Engineering an antibody Fv against a Hexacorallia PB1 domain-containing protein

The antibody fragment studied here covers a loop-rich surface of a PB1 domain-containing protein from Hexacorallia. The site centers on the end of a helix and the loop that follows it, flanked by an acidic turn and neighboring strands.

Target sequence: MFITVLYGDEESLLFNPSCTVVNLLDNIRERCGFSDSGNILDLTDQTGLVLELTDHQSDNASKYLTQKAEYILVEKRVQQTSTSEPNSSPSQDITYVPLLNKLDKFPNYQMRVAQPSPSPASTGGGKHGKTRKGKRRKANGD

Starting design: VH: EVQLQQSGPVLVKPGASVKISCKASGYTYSSDLMHWVRQSNGKSLEWIGRIVLKYGNKSYKHNFKDKASLTVDKSSSTAYMELHSLTSEDSAVYYCARDRFDYWGQGTTLTVSS VL: QAVVTQESALTTSPGETVTLTCRSSTGAVTTSDSPNWVQEKPDHLFTGLIAGTSNRLPGVPARFSGSLIGDKAALTITGAQTEDEAIYFCALLLGTDRVFGGGTKLTVL

Binder residues carry the prefix H: or L: for the heavy or light chain, and unprefixed residues belong to the target. Numbering runs sequentially along each chain. All structures and binding effects described here come from computation, not experiment.

At the start, the target's Asp36 accepts a hydrogen bond from H:His35 and forms a salt bridge with L:Arg98. Further salt bridges join H:Lys54 to Glu30, H:Lys65 to Asp9 and L:Asp33 to Arg77. Each trial makes one or more swaps in the working design, the best so far, and is judged against it.

Trial 1. The swaps H:S31Y and L:S34D together come out far behind in the prediction. Beforehand, H:Ser31 in CDR-H1 hydrogen-bonds to Ser35, and L:Ser34 in CDR-L1 rests against Ser37. The variant cannot be placed reliably, so its contacts are unknown. A bulky ring or a new charge could disturb the fit against this loop, but the trial does not separate the two. Both serines stay.

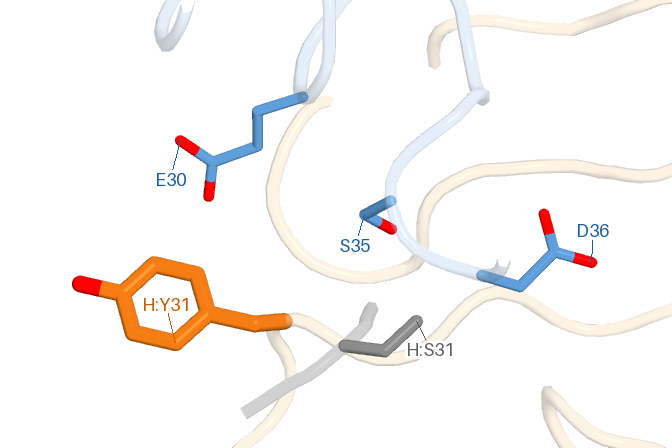
H:S31Y overlaid on the earlier pose near Glu30, Ser35 and Asp36, with the old side chain gray, the new one orange and target residues blue. Throughout, dashed lines are the polar contacts of just the one model drawn; some don't hold up in repeat predictions, and the text doesn't count them.

Trial 2. L:S32N is predicted to be advantageous. The serine in CDR-L1 lies against Arg77. Asparagine keeps that contact and adds hydrogen bonds to Asn39 through both its backbone and its side chain. Elsewhere, H:Ser31 gains contact with Glu30, while the L:Asp33 salt bridge and the L:Ser34 contact with Ser37 disappear. An amide can both donate and accept hydrogen bonds, and its pairing with Asn39 plausibly outweighs those losses. The swap enters the working design.

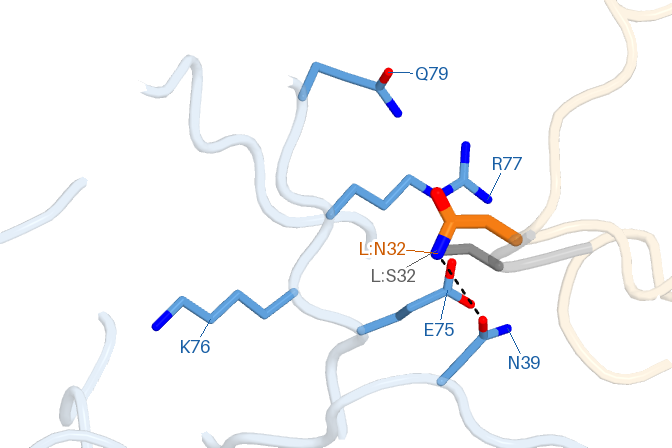
L:S32N with the target's Asn39, Glu75 and Arg77.

Trial 3. With L:L93R, the prediction is essentially unchanged. The leucine in CDR-L3 only grazes Ser37 and Asn39. Arginine lies against Phe34 and Asn39, hydrogen-bonds to Ser37 and forms a salt bridge with Glu75, and the L:Asp33 bridge returns. However, its positive charge sits close to Arg77, and L:Asn32 loses a hydrogen bond to Asn39. Gains and costs appear to cancel, and leucine stays.

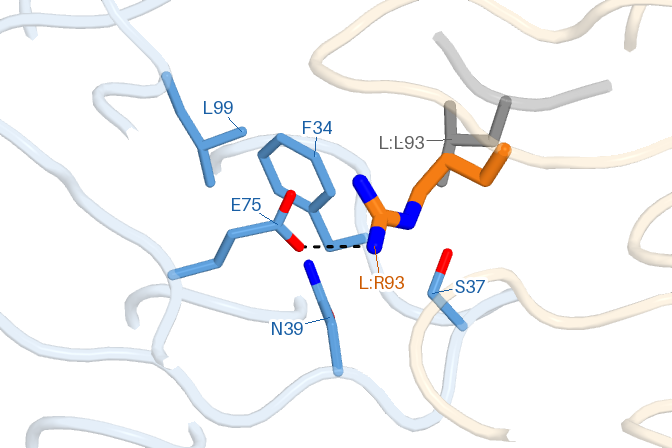
L:L93R among the target's Phe34, Ser37, Asn39 and Glu75.

Trial 4. H:L33F is predicted to be severely damaging. The leucine in CDR-H1 fits against Gly33 and Asp36 in the central loop, whereas the phenylalanine variant has no dependable binding arrangement. Glycine lets a partner approach the backbone closely, so there may be too little room for a rigid ring. The swap is discarded.

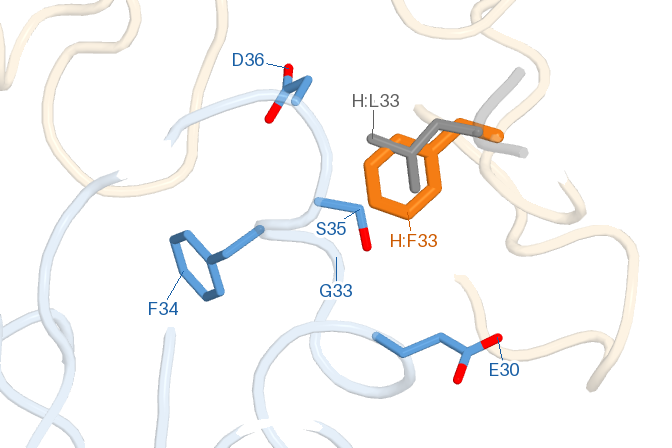
H:L33F beside the target loop from Gly33 to Asp36.

Trial 5. Combining H:Y55K, L:G95R and L:T96R leaves the variant far behind in the prediction. H:Tyr55 in CDR-H2 lies along Glu30 and Arg31 and hydrogen-bonds to the former. In CDR-L3, L:Gly95 skims Phe34 and Leu99, while L:Thr96 nestles against both and Gly8, and bonds to Asn101. No trustworthy complex emerges after the swaps. Long cationic side chains may suit these partly nonpolar surfaces poorly, although no single swap can be blamed. None is kept.

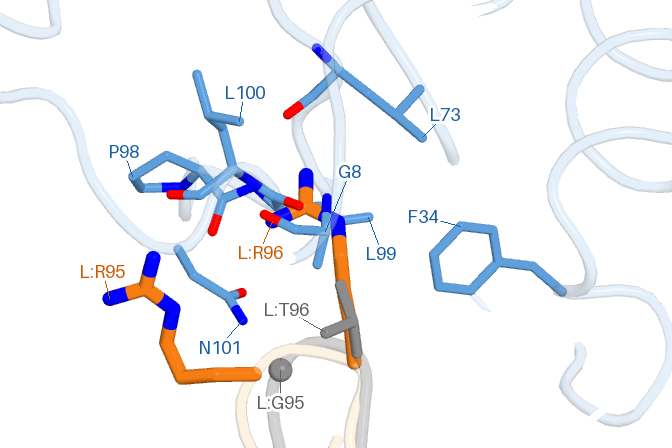
L:G95R and L:T96R overlaid on the earlier pose near Gly8, Phe34, Leu99 and Asn101.

Trial 6. The prediction puts H:R50Y far behind. Arginine in CDR-H2 contacts Gly33 and hydrogen-bonds to its backbone. Tyrosine still touches Gly33 but bonds to the backbone of Cys32 instead. The binder shifts, losing hydrogen bonds from H:Tyr55 to Glu30 and from L:Asn32 to Asn39. Accommodating the ring apparently costs contacts on both chains, and arginine remains.

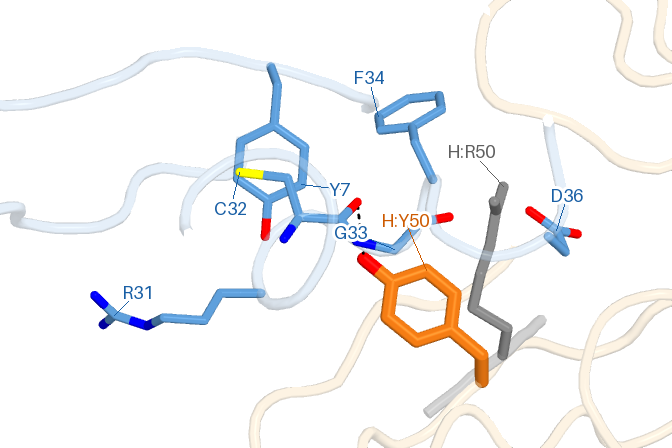
H:R50Y with the target's Cys32, Gly33 and Phe34.

Trial 7. H:D99Q with L:S34D comes out ahead in the prediction. H:Asp99 in CDR-H3 hardly reaches Asp36, whereas glutamine contacts Ser35 and Asp36 and hydrogen-bonds to the Ser35 backbone. Neighboring H:Arg100 gains a backbone hydrogen bond to Asp36. L:Asp34 sits more firmly against Ser37 than the serine does, though it brings a negative charge near Asp36. Replacing an acid with a longer, neutral amide is a plausible source of the gain, but neither swap is isolated. Both are carried forward, and their success casts suspicion on the tyrosine in trial 1.

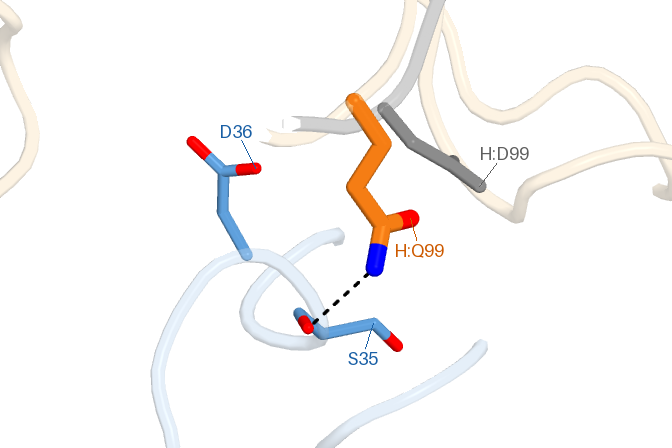
H:D99Q next to the target's Ser35 and Asp36.

Trial 8. Together, H:Y55Q, H:F101L and L:N32H are predicted to be highly damaging. H:Gln55 keeps none of the tyrosine's hold on the helix, and H:Leu101 in CDR-H3 loses a marginal contact with Asp36. L:His32 still touches Arg77 but trades the Asn39 hydrogen bonds for one to Glu75. Bonds to the backbones of Arg31 and Asp9 also vanish. The damage probably reflects several weakened attachments, and all three swaps are dropped.

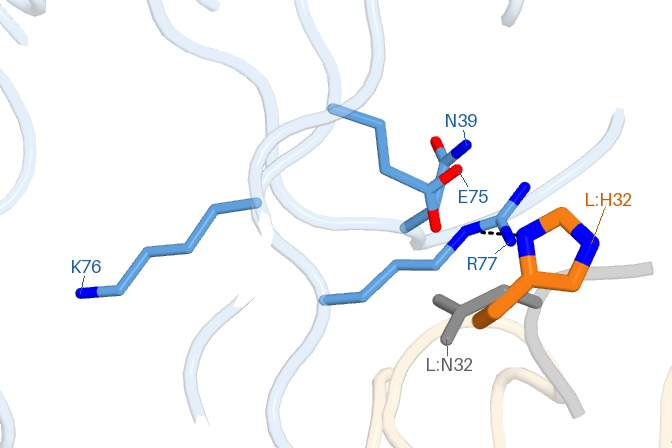
L:N32H with the target's Asn39, Glu75 and Arg77.

Trial 9. The pair H:Y29F and H:R100G falls far behind in the prediction. Neither ring at H:29 in CDR-H1 makes lasting contact with the target. Glycine at H:100 loses the backbone hydrogen bond to Asp36, while the L:Asp33 salt bridge reappears. These small changes do not explain so large a setback. The working design is unchanged.

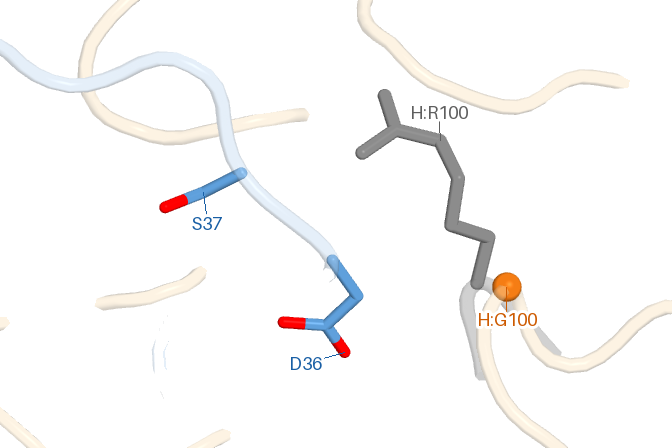
H:R100G near the target's Asp36 and Ser37.

Trial 10. H:L33Y is predicted to do severe damage. Leucine's fit against Gly33 and Asp36 again gives way to a complex that cannot be modelled with confidence. Since phenylalanine behaves alike, the size and shape of the ring are a likelier cause than the hydroxyl. Leucine is retained.

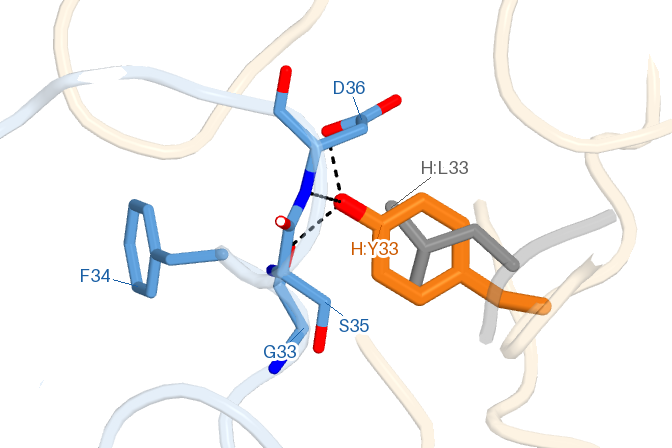
H:L33Y beside the target's Gly33, Phe34, Ser35 and Asp36.

Trial 11. H:N57I with H:R100G comes out behind in the prediction. H:Asn57 in CDR-H2 touches Leu13 and hydrogen-bonds to the Arg31 backbone. Isoleucine rests against both residues, but its side chain cannot form that bond. H:Gly100 keeps the backbone bond to Asp36 this time. L:Arg98 gains a bond to the Asp36 backbone and the L:Asp33 bridge returns, but L:Asn32 loses a bond to Asn39. The lost hydrogen bonds may contribute to the setback, and the pair is not adopted.

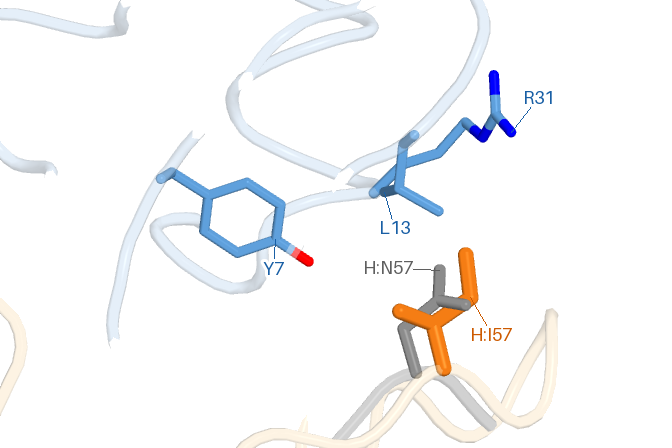
H:N57I with the target's Tyr7, Leu13 and Arg31.

Trial 12. For L:T96D, the predicted damage is large. Threonine contacts Gly8, Phe34 and Leu99 while hydrogen-bonding to Asn101, and the aspartate variant finds no reliable placement. Burying a carboxylate against nonpolar side chains means stripping away its water, a likely reason for the loss. Threonine stays.

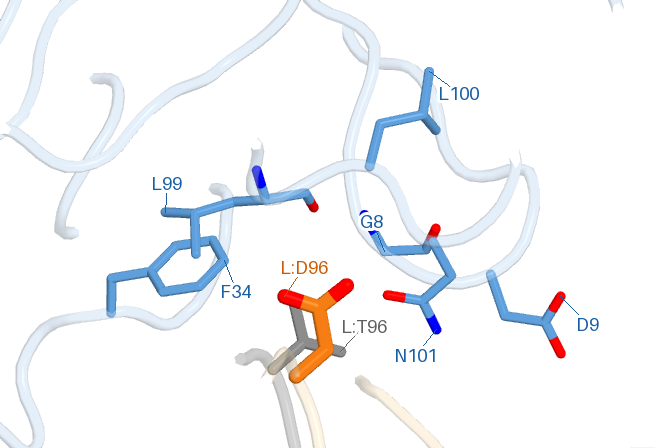
L:T96D overlaid on the earlier pose near Gly8, Phe34, Leu99 and Asn101.

Trial 13. A variant carrying H:K58R, H:S59K and L:T96S ends up far behind in the prediction. In CDR-H2, either residue at H:58 merely brushes Glu11. H:Lys59 replaces faint contacts with a salt bridge to Asp9, but framework residue H:His62 loses its hold on that same acid. H:Asn57 leaves Leu13 and bonds to Tyr7. Lacking threonine's methyl group, L:Ser96 retains only glancing contact with Phe34 and Asn101. Lost packing or the rearrangement around Asp9 could be responsible, and none of the swaps is kept.

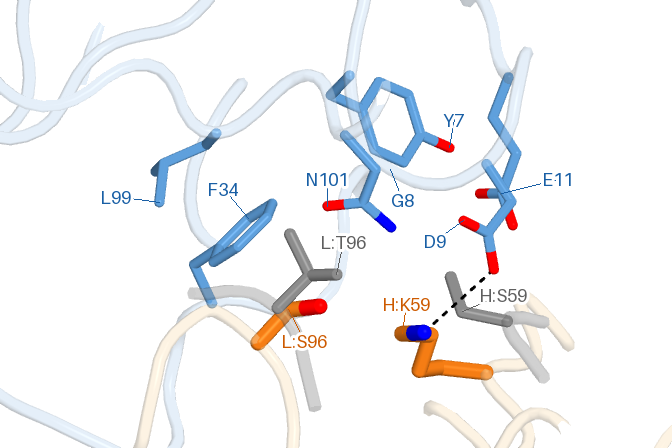
L:T96S and H:S59K with the target's Asp9, Glu11, Phe34 and Asn101.

Trial 14. The combination of H:N57I, H:R100G and L:L93R is predicted to be advantageous. H:Ile57 rests against Leu13 and Arg31, and H:Gly100 gives up the backbone bond to Asp36. Where leucine makes little contact, L:Arg93 forms a salt bridge with Glu75, still close to Arg77. L:Asp33 bridges to Arg77, L:Asp34 bonds to Ser37, and L:Asn32 keeps its bonds to Asn39. Only L:L93R distinguishes this variant from trial 11, so it makes the difference here. Its neutral result in trial 3 suggests that the benefit depends on its surroundings, perhaps including the acidic L:Asp34. All three swaps join the working design.

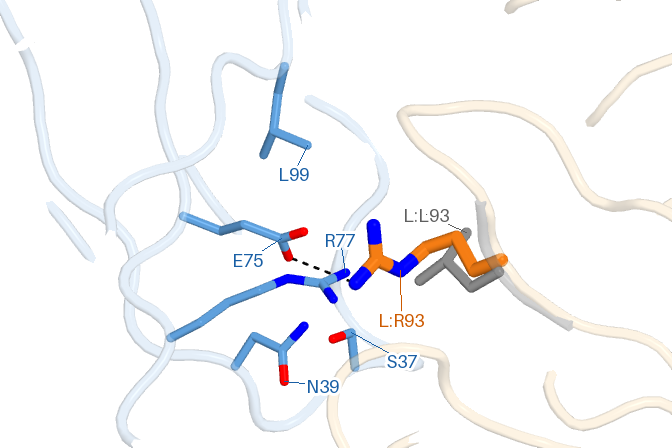
L:L93R with the target's Ser37, Asn39, Glu75 and Arg77.

Trial 15. H:V52Y trails by a wide margin in the prediction. The valine in CDR-H2 sits just within reach of Glu30, Arg31 and Gly33, and with tyrosine the binder has no convincing position. Light contact need not mean spare room, and the ring may collide with the end of the helix. Valine remains.

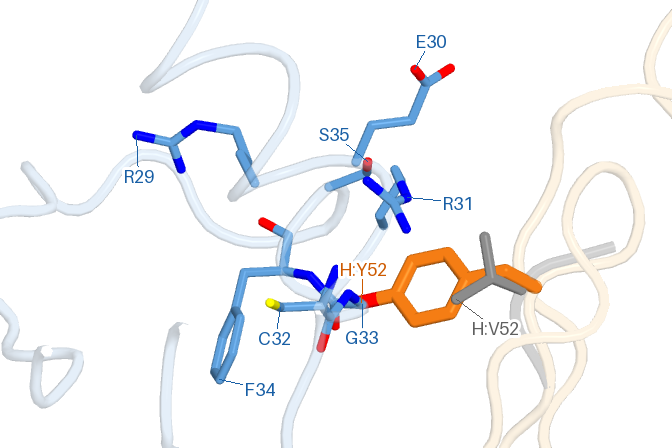
H:V52Y overlaid on the earlier pose near Glu30, Arg31 and Gly33.

Trial 16. H:Y55L with L:N32Q is predicted to be strongly damaging. The original residues hold Glu30 and Arg31 on one side and Asn39 and Arg77 on the other, while the variant is too uncertain to assign contacts. Leucine lacks tyrosine's ring and hydroxyl, and glutamine's extra carbon may misplace the amide. Either could matter, and both swaps are rejected.

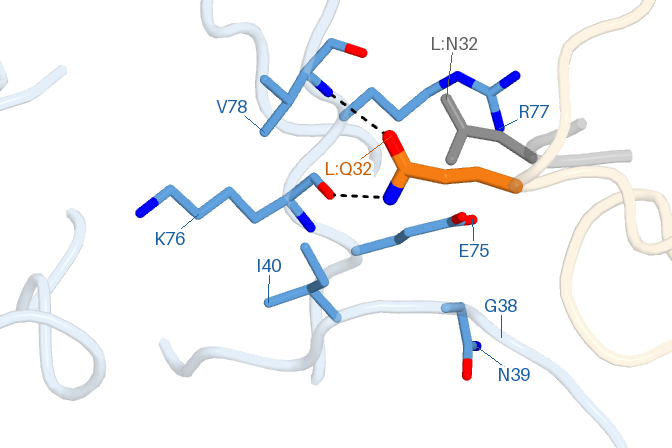
L:N32Q near the target's Asn39, Glu75 and Arg77.

The best design overall is that of trial 14, which comes out far ahead of the start in the prediction and has a confidently modelled interface. It carries H:N57I, H:D99Q, H:R100G, L:S32N, L:S34D and L:L93R.

Final design: VH: EVQLQQSGPVLVKPGASVKISCKASGYTYSSDLMHWVRQSNGKSLEWIGRIVLKYGIKSYKHNFKDKASLTVDKSSSTAYMELHSLTSEDSAVYYCARQGFDYWGQGTTLTVSS VL: QAVVTQESALTTSPGETVTLTCRSSTGAVTTNDDPNWVQEKPDHLFTGLIAGTSNRLPGVPARFSGSLIGDKAALTITGAQTEDEAIYFCALRLGTDRVFGGGTKLTVL

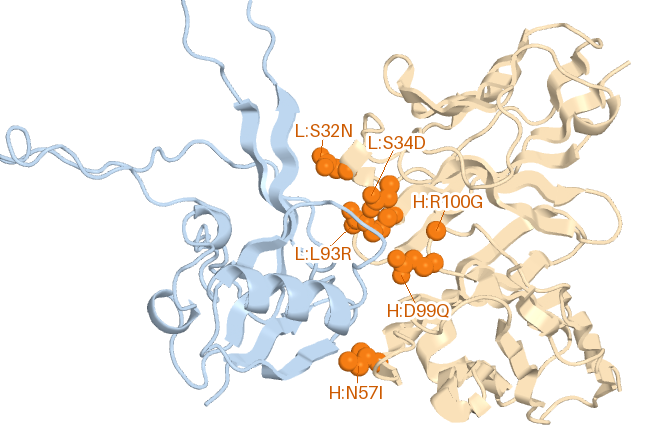
The whole final complex, with the target pale blue, the binder pale orange and the side chains that differ from the start as orange spheres.

Against this target, the predictions favor a close fit to the stretch from Cys32 to Ser37. Leucine at H:33 supplies the packing, arginine at H:50 and a neutral amide at H:99 bond to the backbone, and H:His35 and L:Arg98, both left unvaried, hold Asp36. On the helix, H:Tyr55 offers a ring and a hydroxyl beside the H:Lys54 salt bridge, while H:His62 and H:Lys65 engage the acidic turn around Asp9.

In the light chain, the predictions favor a short amide at L:32 for Asn39 and a small, uncharged threonine at L:96 for the Phe34 and Leu99 patch. Arginine at L:93 pairs with Glu75 and helps in a setting where L:Asp33 meets Arg77, L:Asp34 meets Ser37 and the Asn39 bonds survive.

The clearest things to avoid are aromatic rings at H:33, H:50 and H:52 and an acid at L:96. Replacing H:Tyr55 or L:Asn32 also looks unfavorable, although that evidence comes only from combined swaps.